Researcher: The target is dephospho-CoA kinase from Zymomonas: MIILGLTGSIAMGKSTVSRLFAQMKRPVFDADKVVHQLQAPNGRLLSAIGQAFPGVIDEKGVNRQKLGAQLLQKPEGFRRLEAIIHPAVVEELHLFLRKNRSHPLVIVDIPLLFEAGFTRSVDYIAVVSAPYWIQKRRAVSRPNMTESRFRGLLARQWPDRKKRQQADFIIENGRNIIALAAQVRQITGCLVGQGSR

The starting minibinder is: SVIKKLLDQLKGIGELSKEELDKIAKTAEEEKEKIEAIKDDSEEGKEKRKRQLALLIKIIYAAQPPEGEGLSSFLSMISNQ

Predicted complex (target, then binder):
Amino acid sequence: MIILGLTGSIAMGKSTVSRLFAQMKRPVFDADKVVHQLQAPNGRLLSAIGQAFPGVIDEKGVNRQKLGAQLLQKPEGFRRLEAIIHPAVVEELHLFLRKNRSHPLVIVDIPLLFEAGFTRSVDYIAVVSAPYWIQKRRAVSRPNMTESRFRGLLARQWPDRKKRQQADFIIENGRNIIALAAQVRQITGCLVGQGSR
Amino acid sequence: SVIKKLLDQLKGIGELSKEELDKIAKTAEEEKEKIEAIKDDSEEGKEKRKRQLALLIKIIYAAQPPEGEGLSSFLSMISNQ
Repeated sequence: MIILGLTGSIAMGKSTVSRLFAQMKRPVFDADKVVHQLQAPNGRLLSAIGQAFPGVIDEKGVNRQKLGAQLLQKPEGFRRLEAIIHPAVVEELHLFLRKNRSHPLVIVDIPLLFEAGFTRSVDYIAVVSAPYWIQKRRAVSRPNMTESRFRGLLARQWPDRKKRQQADFIIENGRNIIALAAQVRQITGCLVGQGSR
Repeated sequence: SVIKKLLDQLKGIGELSKEELDKIAKTAEEEKEKIEAIKDDSEEGKEKRKRQLALLIKIIYAAQPPEGEGLSSFLSMISNQ
């Protein structure tokens, strides 16, 4: 079983690439969806988070604004929260890998693969990249996103150039969906081989 | 300082109206622009600006969380600096 880590900076279109892999019937681990499920109503982290951060749990699970406000008040809060979430995500990843071990290729979609230190959990890394002007245009078209906020978020991530230098595959997402799908097929063929499982 | 005032306001975030949160975000964005304009190229000055800008973007997102962002992305943004 080959584990392909999929990542990219904000607004590079990683979700489109992830969907293309899923359409080819490759199992996809979506780290954001997993973290959301762990903190949704009846999620298994609600008790631990509620004990660590009193008052942040409501009928929809973890209240993002209340949690964010508490984290801003206490420097040690970030480490406490990470210590709760990170082991749970790793456990979910291990369960996913065991469940899918008969598949020749699985996709591990982690938006902050480099920044959160998950590179050792994958065999190969694919970075979704696009020219900066396309990335910026895509970012600022989103609700509540301004150029100033986009630059602030980008400054907190590894530069795209640095990610590309560490990647085994670069998926260029500055053109059309046909060109993008061709790259996904090419990477799949490279990793799985033709006629092999 | 402006940052300390904003943090103090956010202690009561559960009681803040949307208008109050929007004002907090606006004040934080204005302060971010002032700090970005500072021309101190010393390593101490660069590091101070980096810390201040990181905290201001966290304040903006606490007041106005982006729609459609995953919780792990939001938490990583807040926790990584």

Modeller: All structures and binding outcomes here are computed predictions, not measurements.

Researcher: With I57→F in the binder, is binding tightened or loosened?

Modeller: Seemingly neither, in the prediction. I57, in helix 3, rests against target G152. Phenylalanine also reaches target L153 and R156, but binder A63 loses its backbone hydrogen bond to target Q65. The starting design remains our template, the best design so far.

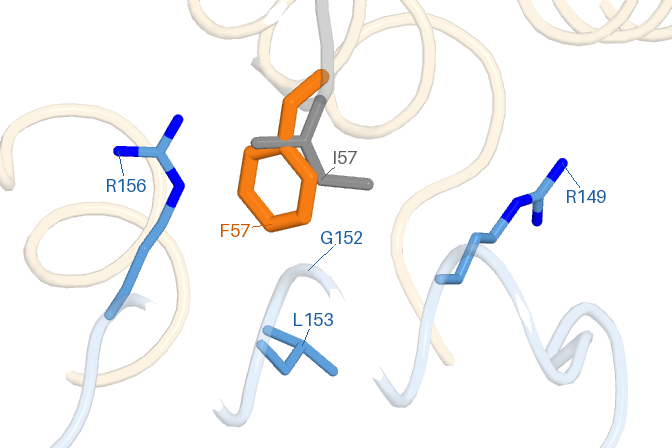
I57→F, with the old side chain gray, the new one orange, and target R149, G152, L153 and R156 blue. These views use one predicted model apiece and draw its polar contacts as dashes; some don't hold up in repeat predictions, and the text doesn't count them.

Researcher: If R51→D were the only difference from the template, would binding remain the same?

Modeller: Yes, it is predicted to. Neither side chain at this helix 3 position makes steady contact with the target, which probably explains why reversing the charge matters so little. R51 stays.

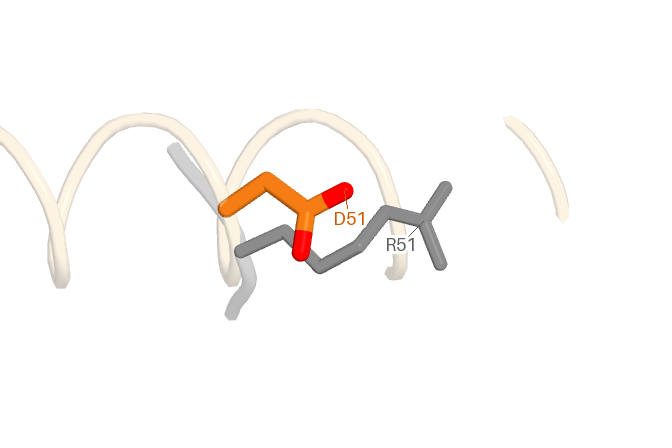
R51→D, with no target residue near enough to be drawn.

Researcher: Can you tell me whether P66→Y improves or worsens binding?

Modeller: It greatly worsens predicted binding. P66, in the binder loop after helix 3, only grazes target R64, yet with tyrosine the binder cannot be placed reliably. Proline's rigid backbone may shape the loop, or the aromatic ring may not fit. We keep proline.

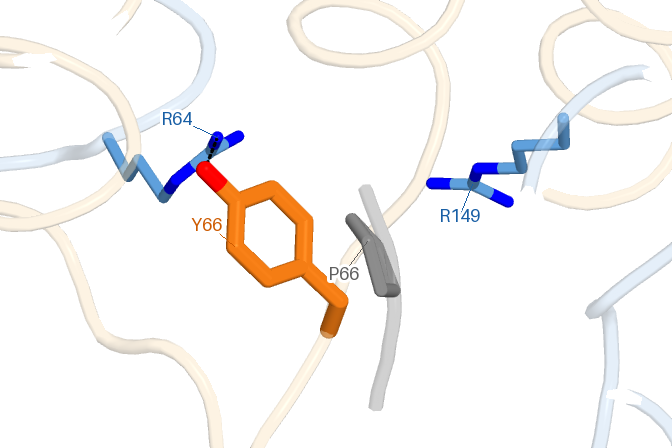
P66→Y, with target R64 and R149.

Researcher: How would binding shift if the binder took on A54→L?

Modeller: It is expected to weaken. A54, in helix 3, lightly brushes target R156, and the leucine variant has no dependable pose. There may be too little room for a larger side chain, so alanine stays.

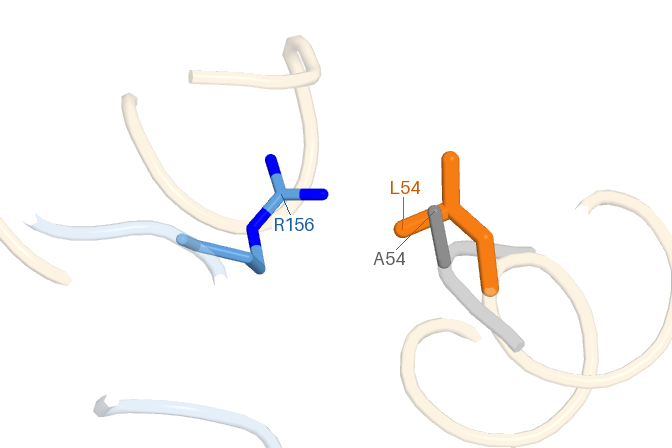
A54→L, with target R156.

Researcher: Does A62→V tighten or loosen binding?

Modeller: It tightens modelled binding by a large margin. A62, near the end of helix 3, hardly reaches target Q65 and L72. Valine packs against both, along with target G68 and A69, and makes a backbone hydrogen bond to Q65. Its extra methyl groups probably fill the space over those small glycine and alanine residues. This variant becomes the template.

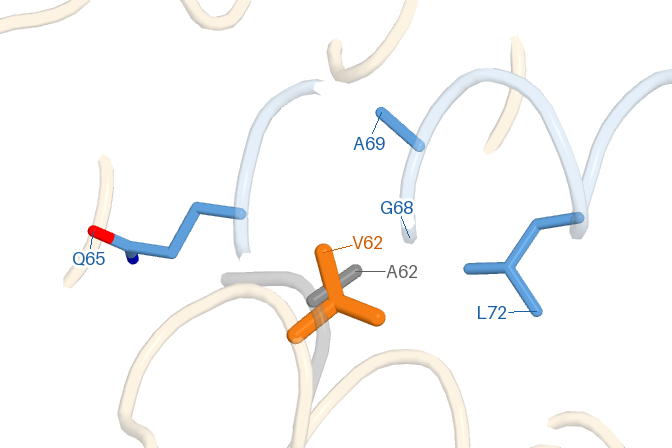
A62→V, with target Q65, G68, A69 and L72.

Researcher: If the next step changed only E29→R, would binding remain the same?

Modeller: No, predicted binding decreases. E29, in helix 2, forms a salt bridge with target R149. Arginine puts a positive charge beside that positive residue, probably turning attraction into repulsion. Binder K32 also loses its hydrogen bond to the backbone of target S148. We keep E29.

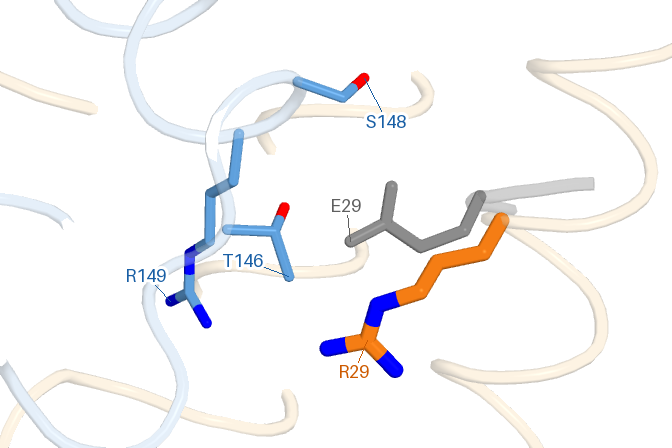
E29→R, with target T146, S148 and R149.

Researcher: Does K58→E improve or worsen binding?

Modeller: It worsens it in the prediction. K58, in helix 3, lies against target L72, close to the like charge of target R156. Glutamate keeps the L72 contact and forms a salt bridge with R156, which sounds favorable. However, binder I57 loses contact with target R149 and L153, and binder P66 loses a backbone hydrogen bond to target R64. Those losses may outweigh the new charge pair. K58 stays.

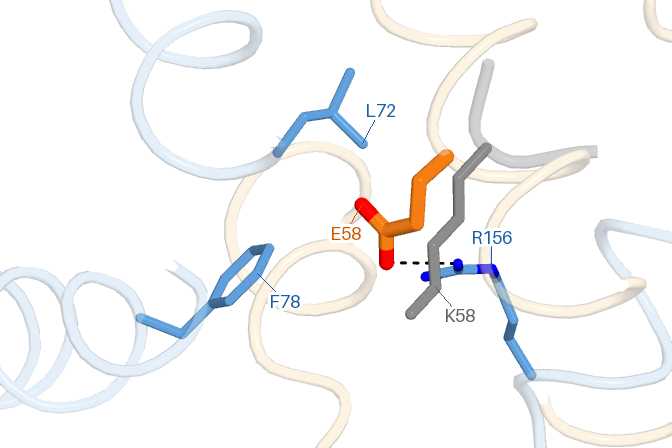
K58→E, with target L72, F78 and R156.

Researcher: How would binding shift with I78→M?

Modeller: It is predicted to strengthen. I78, in helix 4, touches target G68 and F78. Methionine keeps those contacts and adds target L71 and L72. Its longer, flexible side chain seems to follow this hydrophobic patch better than branched isoleucine does. M78 joins V62 in the template.

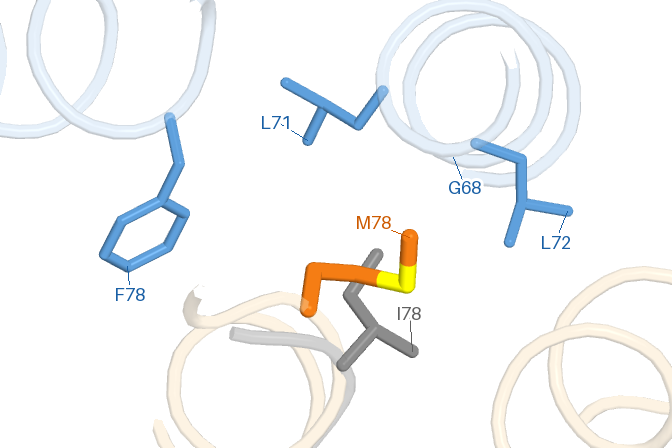
I78→M, with target G68, L71, L72 and F78.

Researcher: With I59→S, is binding tightened or loosened?

Modeller: Loosened sharply, by the look of the prediction. I59, in helix 3, packs against target L72, whereas the serine variant finds no convincing bound arrangement. A small polar side chain probably gives up that hydrophobic contact and may also unsettle the binder's own packing. We keep I59.

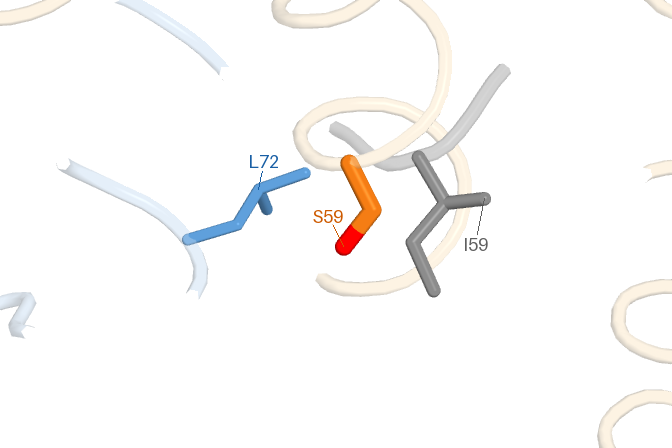
I59→S, laid onto the earlier design's pose, with target L72.

Researcher: Would binding remain the same with K32→L as the only replacement?

Modeller: Yes, computed binding is about the same. K32, in helix 2, hydrogen-bonds to target S148. Leucine leans on that serine instead, while binder E29 gains hydrogen bonds to target T146 and S148. Other contacts drop away, including binder Q64's packing against target R149, so the changes may cancel. K32 stays.

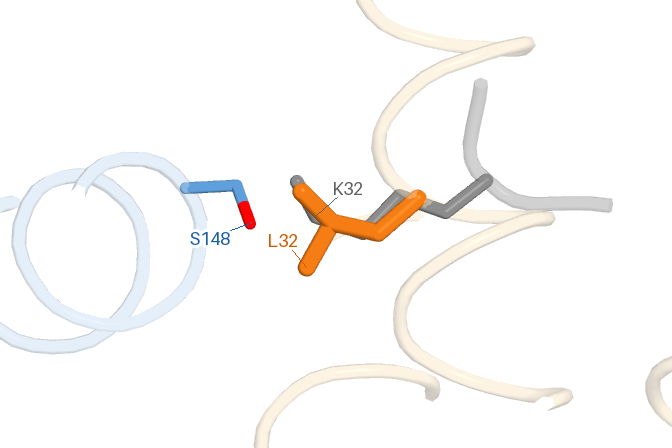
K32→L, with target S148.

Researcher: Can you tell me whether S79→A improves or worsens binding?

Modeller: Neither; the prediction looks neutral. S79, just past helix 4, touches target F78 and hydrogen-bonds to target R156 through both backbone and side chain. Alanine loses only the side-chain bond, suggesting that the hydroxyl contributes little. The template keeps serine.

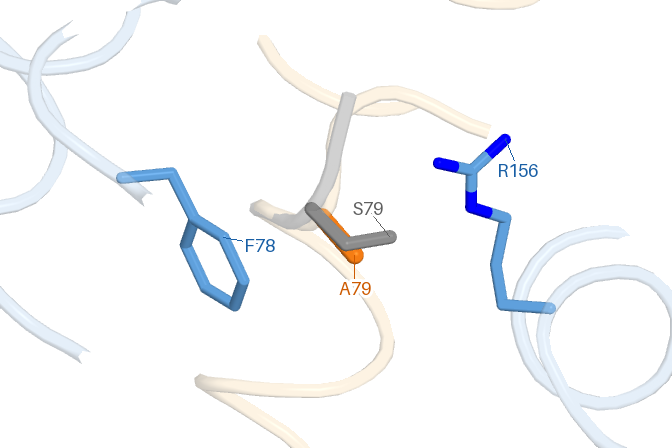
S79→A, with target F78 and R156.

Researcher: How would binding shift if the template took on I57→D?

Modeller: It is expected to strengthen. Aspartate sits against target G152 just as isoleucine does, and some contacts elsewhere disappear, so the contacts don't explain the gain. A negative charge may suit this stretch of the target, which carries R149, R151 and R156. D57 enters the template.

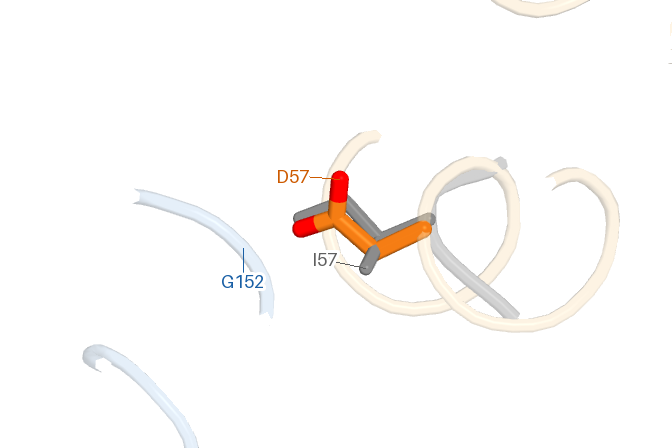
I57→D, with target G152.

Researcher: Does the step D57→E tighten or loosen binding?

Modeller: Seemingly neither, as modelled. Glutamate trades the contact with target G152 for a salt bridge with target R156. The two acids fare alike, and phenylalanine does no better than isoleucine, so charge may matter more than size here. D57 stays.

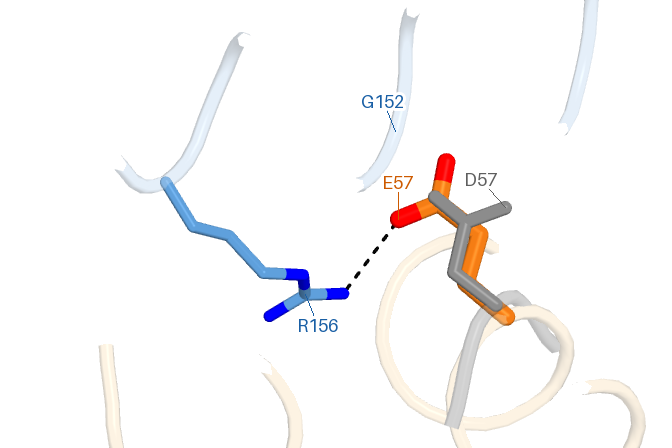
D57→E, with target G152 and R156.

Researcher: If L75→F were the only difference, would binding remain the same?

Modeller: Yes, predicted binding holds about level. L75, in helix 4, contacts target I85. Phenylalanine also reaches target F78 and L81, while binder E69 loses a backbone hydrogen bond to target R64. The site seems to accept either hydrophobic side chain, and we keep leucine.

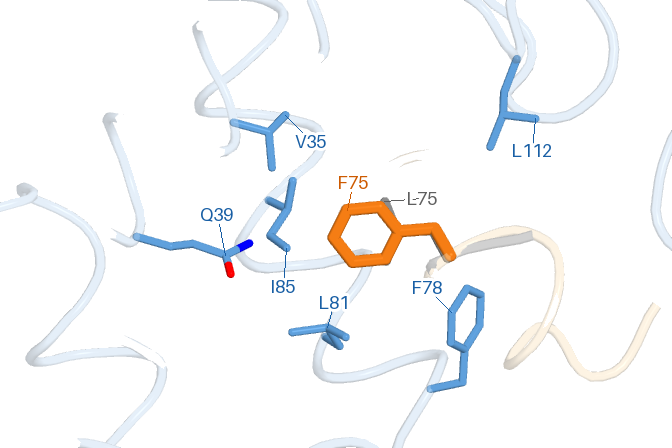
L75→F, with target V35, Q39, F78, L81, I85 and L112.

Researcher: Does the binder replacement L71→G improve or worsen binding?

Modeller: Neither, according to the prediction. Binder L71, in helix 4, lies against target V35, Q39 and R64, while glycine only skims target D32, V35 and R64. The contacts don't explain why losing that packing costs so little. The template is unchanged.

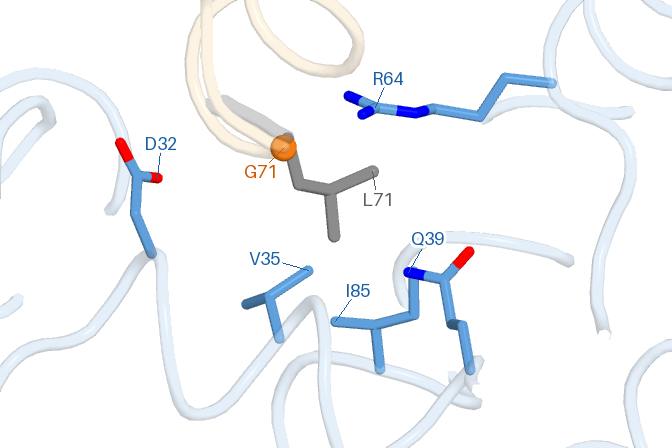
Binder L71→G, with target D32, V35, Q39, R64 and I85.

Researcher: Which design comes out best overall?

Modeller: The one carrying A62→V, I78→M and I57→D. It is predicted to bind far better than the start, and its interface is modelled with confidence.

Its sequence is: SVIKKLLDQLKGIGELSKEELDKIAKTAEEEKEKIEAIKDDSEEGKEKRKRQLALLDKIIYVAQPPEGEGLSSFLSMMSNQ

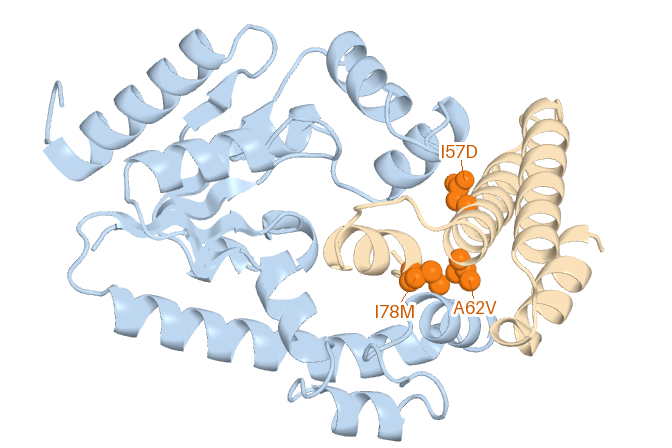
The whole final complex, with the target pale blue, the binder pale orange, and the side chains from I57→D, A62→V and I78→M as orange spheres.

Researcher: What does this target want from a binder?

Modeller: The predictions favor close hydrophobic packing around target G68, A69, L71, L72 and F78. On the binder, that means isoleucine at 59, valine over alanine at 62, and methionine over isoleucine at 78.

Along the arginine-rich stretch from target R149 to R156, they favor acids in particular places: glutamate at binder position 29, and aspartate or glutamate at 57. That preference doesn't extend to 58, where lysine does better than glutamate despite the salt bridge glutamate makes.

They also favor keeping binder P66 and a small A54. The replacements to avoid are tyrosine at 66, leucine at 54, serine at 59, arginine at 29 and glutamate at 58. Binder positions 32, 51, 71, 75 and 79 tolerate the replacements tried, and the extra contacts of an aromatic ring at 57 or 75 bring no clear gain in predicted binding.